The target is a glutaredoxin family protein: MSEITLTLIGKPGCHLCDDAEAVVATVVKALPEQNIAVEELSIEDDKELFDSYWDQIPVLLINGKVHNYWRIDPERLTTALKELS

The starting antibody Fv, numbered sequentially along each chain: VH: QVQLVQSGAEVKKPGASVKVSCKASGYTYTRYMIHWVRQAPGQGLEWMGTIFYGSGKPNYAQKFQGRVSMTRDTSTSTVYMELSSLRYEDTAVYYCARRDGYYDYDSSGYYILALQYWGQGTLVTVSS VL: QSVLTQPASVSGSPGQSITISCTGTSSDVGLLSYVSWYQQHPGKAPKLMIYEVSKRPSGVSSRFSGSKSGNTASLTISGLQAEDEADYYCFSEVNPDYKVFGGGTKLTVL

Modelled complex:
Amino acid sequence: MSEITLTLIGKPGCHLCDDAEAVVATVVKALPEQNIAVEELSIEDDKELFDSYWDQIPVLLINGKVHNYWRIDPERLTTALKELS
Amino acid sequence: QVQLVQSGAEVKKPGASVKVSCKASGYTYTRYMIHWVRQAPGQGLEWMGTIFYGSGKPNYAQKFQGRVSMTRDTSTSTVYMELSSLRYEDTAVYYCARRDGYYDYDSSGYYILALQYWGQGTLVTVSS
Amino acid sequence: QSVLTQPASVSGSPGQSITISCTGTSSDVGLLSYVSWYQQHPGKAPKLMIYEVSKRPSGVSSRFSGSKSGNTASLTISGLQAEDEADYYCFSEVNPDYKVFGGGTKLTVL
């Protein structure tokens, strides 16, 4: 089975980050046959993350590559994940 | 009010480079993106790339990769687009346009996912 | 050629409603999810008319409306007026790797 890592970069108290988390959770739940790991990182915990992403959060990476920033479209994310499996 | 003022018209020879500036004035914060868009005479709008003003991180359209550079100077609130190895087909009006991000991280403020503010345009003519 | 297809021209009479389409490809799903629309008069910079499919910025007439169905977004102008004569572009910025304008539609008011 292909392994897929979703990395959501945000910060505590970020409502858009909460919205992005909800979209990711919904899409992943709809794809139960895929091996998907979700990790969440905070720009408050890492200077390098802050310097790279502070004006782009929330950012979603799929296997380390930017999928989108600020808003995550569930249809695009679903399609992207299906194409990787 | 946000205003974007661009540098003046340029006439360049083939093979030269041009650097167009786009200065923001009025109320300004750092969480926005500048798009560069060009329009050849009688043609439609063509996206060239973006730069995040705060971080300075650019993203270029594949067509221009290797010929375009986007930078910013936070001390003067100015964004630059430099296009090198100019060809006759690069004759166009070059626009900067601002897409606001969020007023803060919690999106409690107003934001628009679109190009709300446009510069006046800079005509670049490539001629022998 | 743009991946967002618009008719080259449309026309209408004062007081009529007209619709300008913007059709994406089936291969780039979601391309129109946050589509925006721009009006451009000759010699002027484009002006934002609609964002996020159907939202109007402050100061844009309620005569302008937007919608989306499947791979087609639409800009509708009701109560057509002479000043609406312009070029209209749809724009997608949902893909971080590329942003794309439609080819543009010239609206003529007869």

All structures here are computer models of the antibody with its target, and every binding outcome is a prediction drawn from them.

Round 1 pairs heavy-chain S55P and L113V. S55 hydrogen-bonds to target D55 through both side chain and backbone, while L113 rests against target R71. The modelled interface deteriorates sharply, leaving no reliable pose. Proline has neither a hydroxyl nor a backbone NH to donate, a plausible cause, though the shorter valine may contribute. The starting antibody remains the working design.

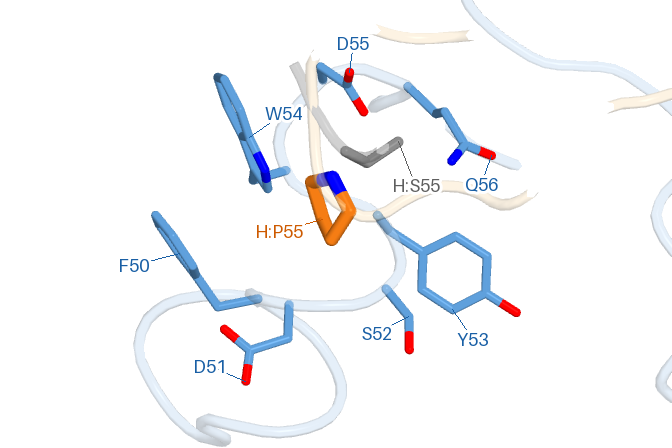
Heavy-chain S55P overlaid on the earlier pose near target W54, D55 and Q56, with the old side chain gray, the new one orange and target residues blue. Each close-up shows one of several predicted models, with close polar atoms joined by dashes; a bond that most other predictions lack is treated as absent in the text.

Round 2 tries heavy-chain F52S and light-chain V29S. F52 sits against target D55, Q56, Y69 and W70, whereas V29 only grazes target E75, R76 and T79. Computed binding drops steeply, and the pair is discarded. No convincing complex forms, probably because serine cannot fill the space of the phenyl ring.

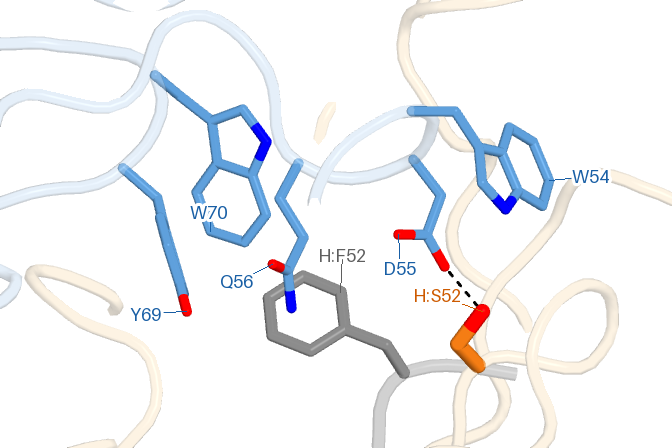
Heavy-chain F52S beside target D55, Q56, Y69 and W70.

In round 3, heavy-chain F52I replaces that same ring, and light-chain P96V replaces a proline lying against target V66, H67 and Y69. The combination is predicted to be very damaging and is dropped. Again the pose is uncertain. A branched hydrophobic side chain may be a poor substitute for a flat one, and losing proline could also loosen light-chain CDR3.

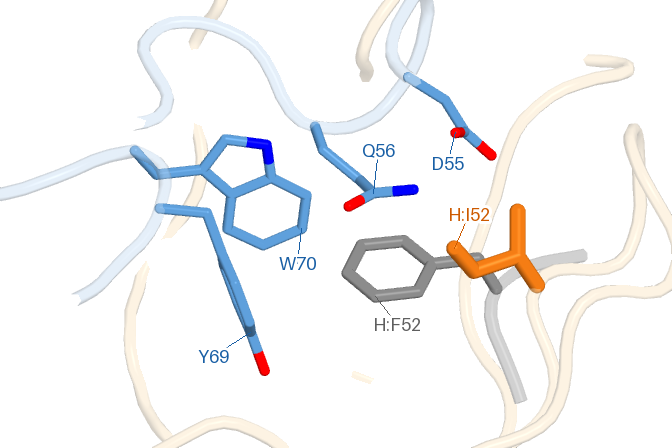
Heavy-chain F52I overlaid on the earlier pose, with target D55, Q56, Y69 and W70.

Round 4 brings heavy-chain M33E and Y102N. M33 touches target Y69, and Y102 lies against target L16 and W70. The modelled interface improves, making this the working design. E33 hydrogen-bonds to target Y69 and packs against both it and W70. N102 has no stable partner in this model, but heavy-chain Y111 now reaches target L16. Light-chain P96 loses target V66, and light-chain D97 loses its salt bridge to target K65. Glutamate's ability to accept a hydrogen bond while still packing may explain the gain, although neither mutation is tested alone.

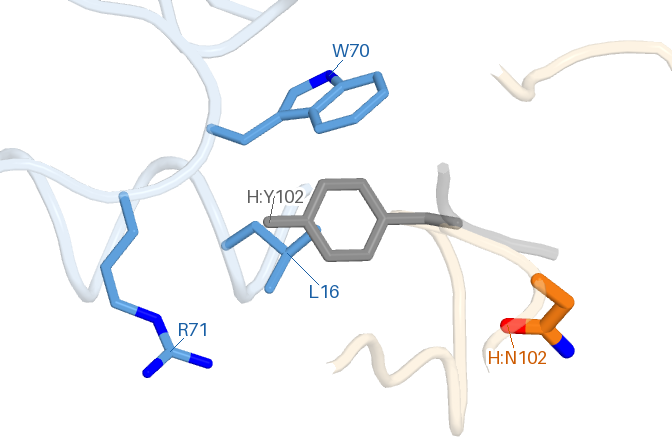
Heavy-chain Y102N with target L16, W70 and R71.

Round 5 makes heavy-chain T30V and S107T, at positions that just brush target W54 and H15, respectively. The pair is predicted to be harmless but no real help, so it is not kept. V30 settles against target W54, while T107 still hardly reaches H15. These peripheral sites seem to accept modest changes.

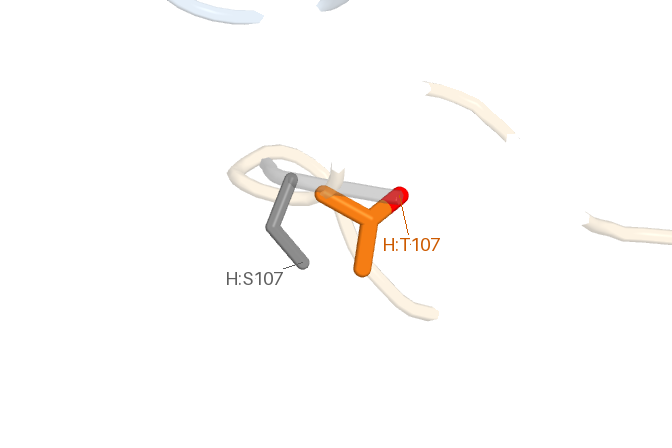
Heavy-chain S107T, with no target residue close enough to be drawn.

Round 6 replaces glycines, with heavy-chain G54N and G109N. G54 skims target W54 and D55, and G109 has no consistent contact. This is expected to hurt badly, and both glycines stay. The model finds no trustworthy pose, which such sparse contacts do not explain. Perhaps one of the loops needs glycine's small size or backbone freedom.

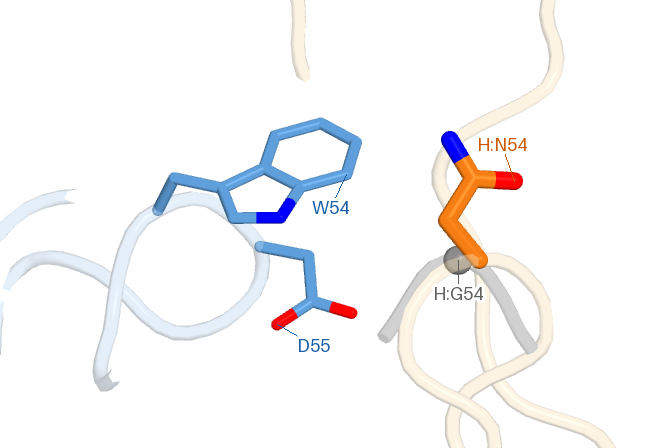
Heavy-chain G54N next to target W54 and D55.

Round 7 combines heavy-chain L113F with light-chain V94E. L113 leans on target R71, and V94 on target R76. Computed binding goes up, and both mutations enter the working design. F113 spans target L16, W70 and R71, suggesting that the larger ring fills a surface that leucine only partly covers. E94 hydrogen-bonds to target N68 and R76 through its backbone, as valine did in the starting model, so the glutamate's own contribution is unclear. Heavy-chain K57 also gains contact with target S52, and heavy-chain D106 and S108 with target H15.

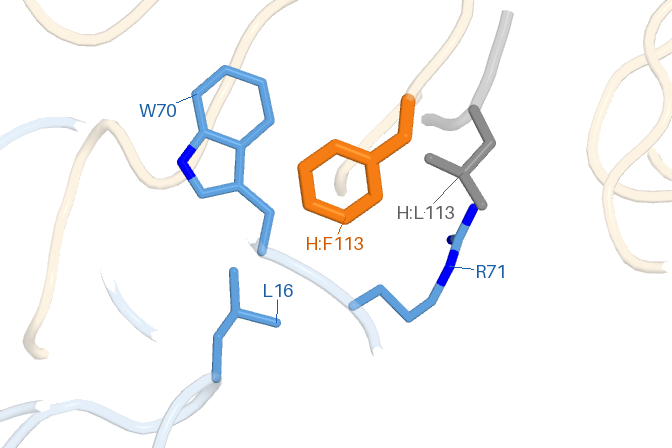
Heavy-chain L113F with target L16, W70 and R71.

Round 8 tests heavy-chain F52L and G101N. F52 still lies against target D55, Q56, Y69 and W70, while G101 only brushes W70. The pair is predicted to be harmful and is set aside. L52 retains the other contacts but misses target Y69, hinting that leucine only partly mimics the ring. N101 finds no lasting partner. Its heavy-chain neighbour N102, which in the working design now touches target L16 and hydrogen-bonds to the backbone of target I57, loses those interactions.

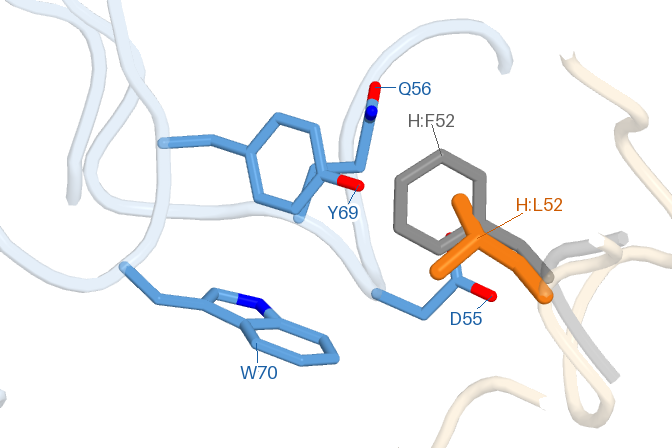
Heavy-chain F52L with target D55, Q56, Y69 and W70.

In round 9, heavy-chain G101M replaces the glycine near target W70, and light-chain S33T alters a serine that touches and hydrogen-bonds to target D73. Computed binding falls a long way, so the working design stands. M101 does reach target L16 and W70, but heavy-chain N102 loses L16, and heavy-chain R99 ends up near the like-charged target R71. T33 touches target D73 without the hydrogen bond. The added packing apparently cannot make up for a disturbed loop, the lost bond, or both.

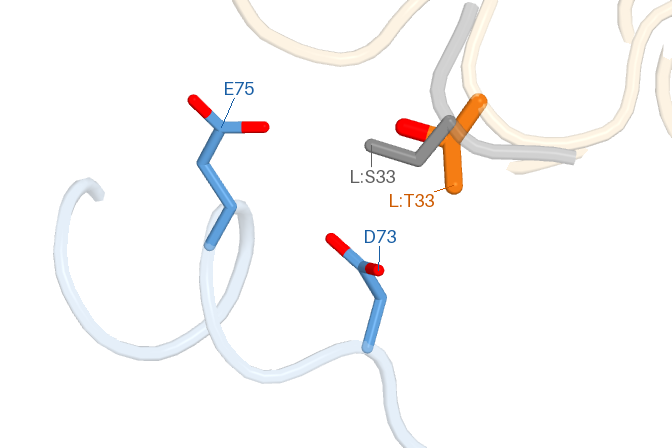
Light-chain S33T near target D73 and E75.

Round 10 introduces heavy-chain D100Y and light-chain Y34V. D100 has only glancing contact with target W70, whereas Y34 lies against target R71 and D73. The modelled interface deteriorates greatly, and neither mutation is kept. Neither new residue holds onto the target, and heavy-chain CDR3 rearranges its contacts, with N102 releasing target L16 and I57. Valine is probably too short to replace the tyrosine, though the loop changes may matter too.

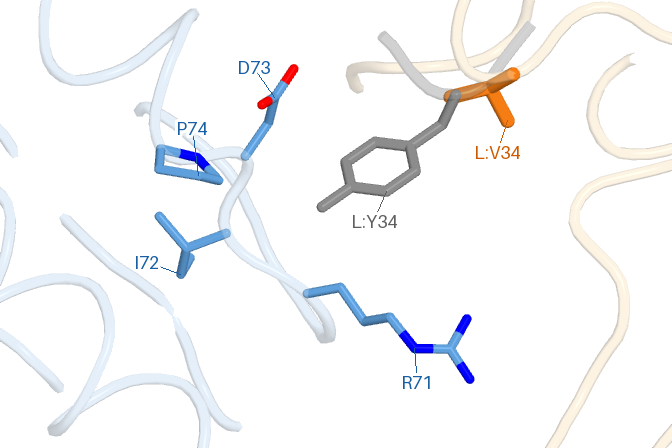
Light-chain Y34V with target R71, I72, D73 and P74.

Round 11 puts heavy-chain S55Y in place of the serine bonded to target D55, and heavy-chain D100M in place of the aspartate at the edge of target W70. The result is predicted to be severely damaging, with no dependable pose, and is rejected. Tyrosine has a hydroxyl, but holds it much farther from the backbone. Together with round 1, this suggests a need for a small hydrogen-bond donor, though D100 may also support its own loop.

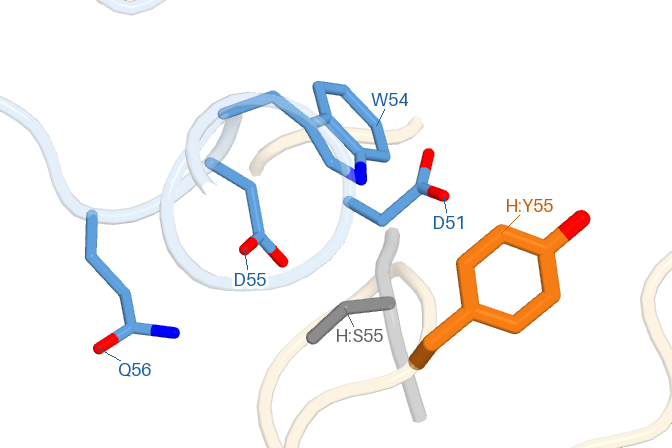
Heavy-chain S55Y overlaid on the earlier pose, near target D51, W54, D55 and Q56.

Round 12 couples heavy-chain F52G with light-chain D97Y. F52 covers the patch around target Q56 and W70, while D97 now only grazes target K65. Computed binding plunges, and the working design is unchanged. The antibody cannot be placed with confidence. Removing the ring is the likelier cause, since every variant lacking F52 has fared worse, albeit always alongside another mutation.

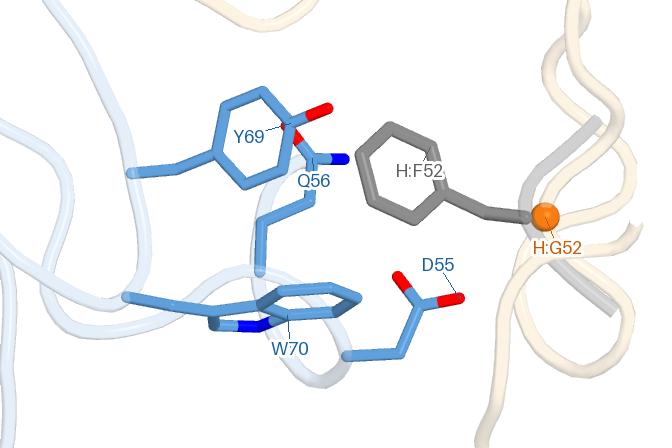
Heavy-chain F52G overlaid on the earlier pose, with target D55, Q56, Y69 and W70.

Round 13 tries heavy-chain Y32W and R99Q. Y32 just reaches target W70, and R99 packs against it. The pair is predicted to be tolerated, with no clear gain, and is not carried forward. W32 makes no stable contact, and Q99 only skims target W70 and R71. Arginine seems dispensable here, perhaps because its packing is offset by having a positive charge near target R71.

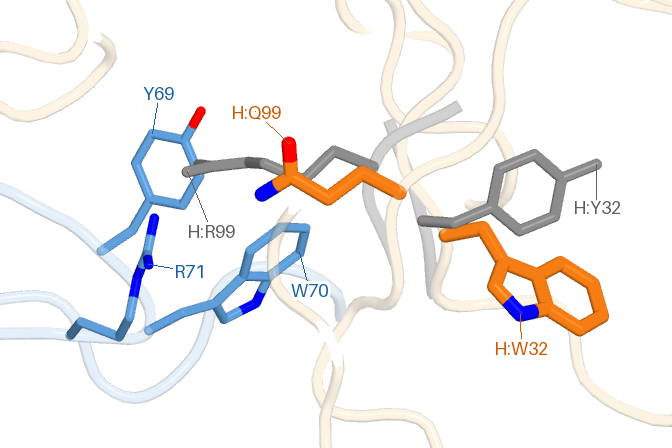
Heavy-chain R99Q and Y32W near target Y69, W70 and R71.

Round 14 makes heavy-chain D106N and F113D. The backbone of D106 hydrogen-bonds to target H15, and F113 covers target L16, W70 and R71. These mutations are expected to hurt and are left behind. D113 forms a salt bridge with target R71 but gives up L16 and W70, while N106 loses its hold on H15. A matching charge appears unable to replace broad hydrophobic contact, although shifts elsewhere in the loop blur the comparison.

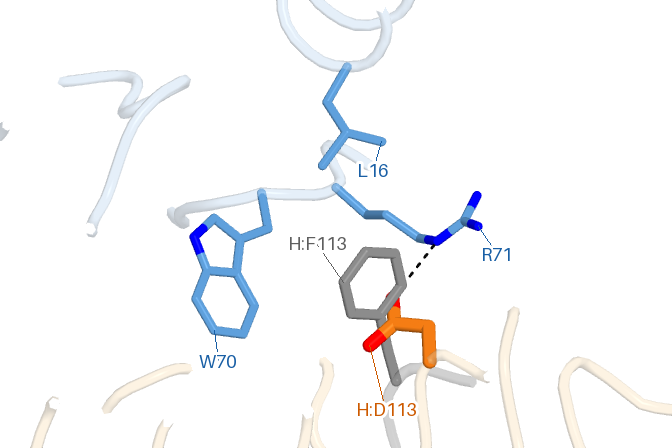
Heavy-chain F113D with target L16, W70 and R71.

Round 15 changes the same position number in each chain: heavy-chain R99Y, where arginine rests on target W70, and light-chain K99R, where lysine now scarcely reaches target Y69. The pair is predicted to be advantageous and joins the working design. Heavy-chain Y99 keeps the packing on W70 and hydrogen-bonds to target R71, and light-chain R99 hydrogen-bonds to Y69. Light-chain E93 gains a salt bridge to target R71 and light-chain N95 a hydrogen bond to target R76, while light-chain P96 leaves target H67 and Y69. Tyrosine plausibly offers packing without charge repulsion, but the credit cannot be divided between the mutations.

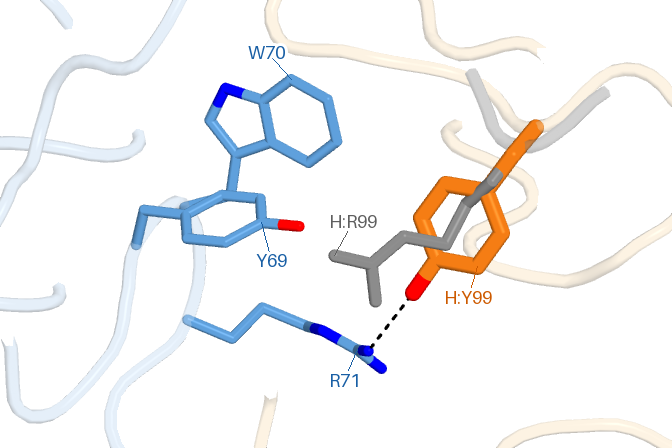
Heavy-chain R99Y with target Y69, W70 and R71.

Round 16 adds arginines through heavy-chain S107R and F113R. S107 lies at the fringe of target H15, and F113 against target L16, W70 and R71. Computed binding goes down sharply, and the pair is discarded. R107 touches target L16 and forms a salt bridge with target D19, but R113 contacts only target R71, and heavy-chain Y111 loses L16. Trading the ring for a positive charge beside R71 probably outweighs the new salt bridge.

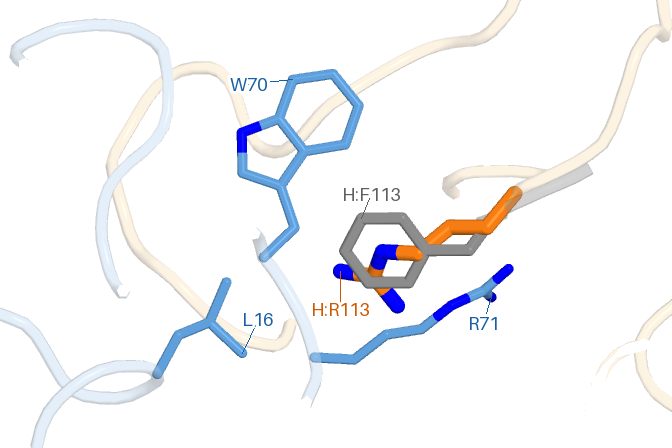
Heavy-chain F113R with target L16, W70 and R71.

The best design overall is the one from round 15, carrying heavy-chain M33E, R99Y, Y102N and L113F with light-chain V94E and K99R. Its modelled interface is confident, and it is predicted to bind far better than the starting antibody.

Its sequence: VH: QVQLVQSGAEVKKPGASVKVSCKASGYTYTRYEIHWVRQAPGQGLEWMGTIFYGSGKPNYAQKFQGRVSMTRDTSTSTVYMELSSLRYEDTAVYYCARYDGNYDYDSSGYYIFALQYWGQGTLVTVSS VL: QSVLTQPASVSGSPGQSITISCTGTSSDVGLLSYVSWYQQHPGKAPKLMIYEVSKRPSGVSSRFSGSKSGNTASLTISGLQAEDEADYYCFSEENPDYRVFGGGTKLTVL

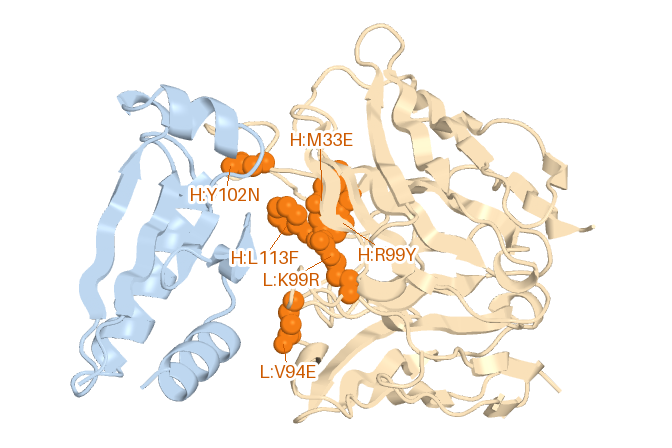
The final complex, with the target pale blue, the antibody pale orange and side chains that differ from the start as orange spheres.

For this target, the predictions favor aromatic rings around its W70: phenylalanine at heavy-chain 52 and 113, and tyrosine at heavy-chain 99. Heavy-chain Y105 and Y111 extend the packing toward target C14, I57 and L16. Target R71 is best met by neutral rings and nearby acids, here light-chain Y34, E52 and E93.

The models also favor well-placed polar groups: small serines at heavy-chain 55 and light-chain 33 for target D55 and D73, and heavy-chain E33 and light-chain R99 for target Y69. Heavy-chain N102 bonds to the backbone of target I57, while light-chain E94 and N95 hold the region around target R76.

The predictions argue against shrinking the central rings, putting either charge at heavy-chain 113, or replacing glycines such as heavy-chain G54 and G101. Because mutations came in pairs, these preferences are inferences, best supported at heavy-chain 52 and 113, where several different substitutions point the same way.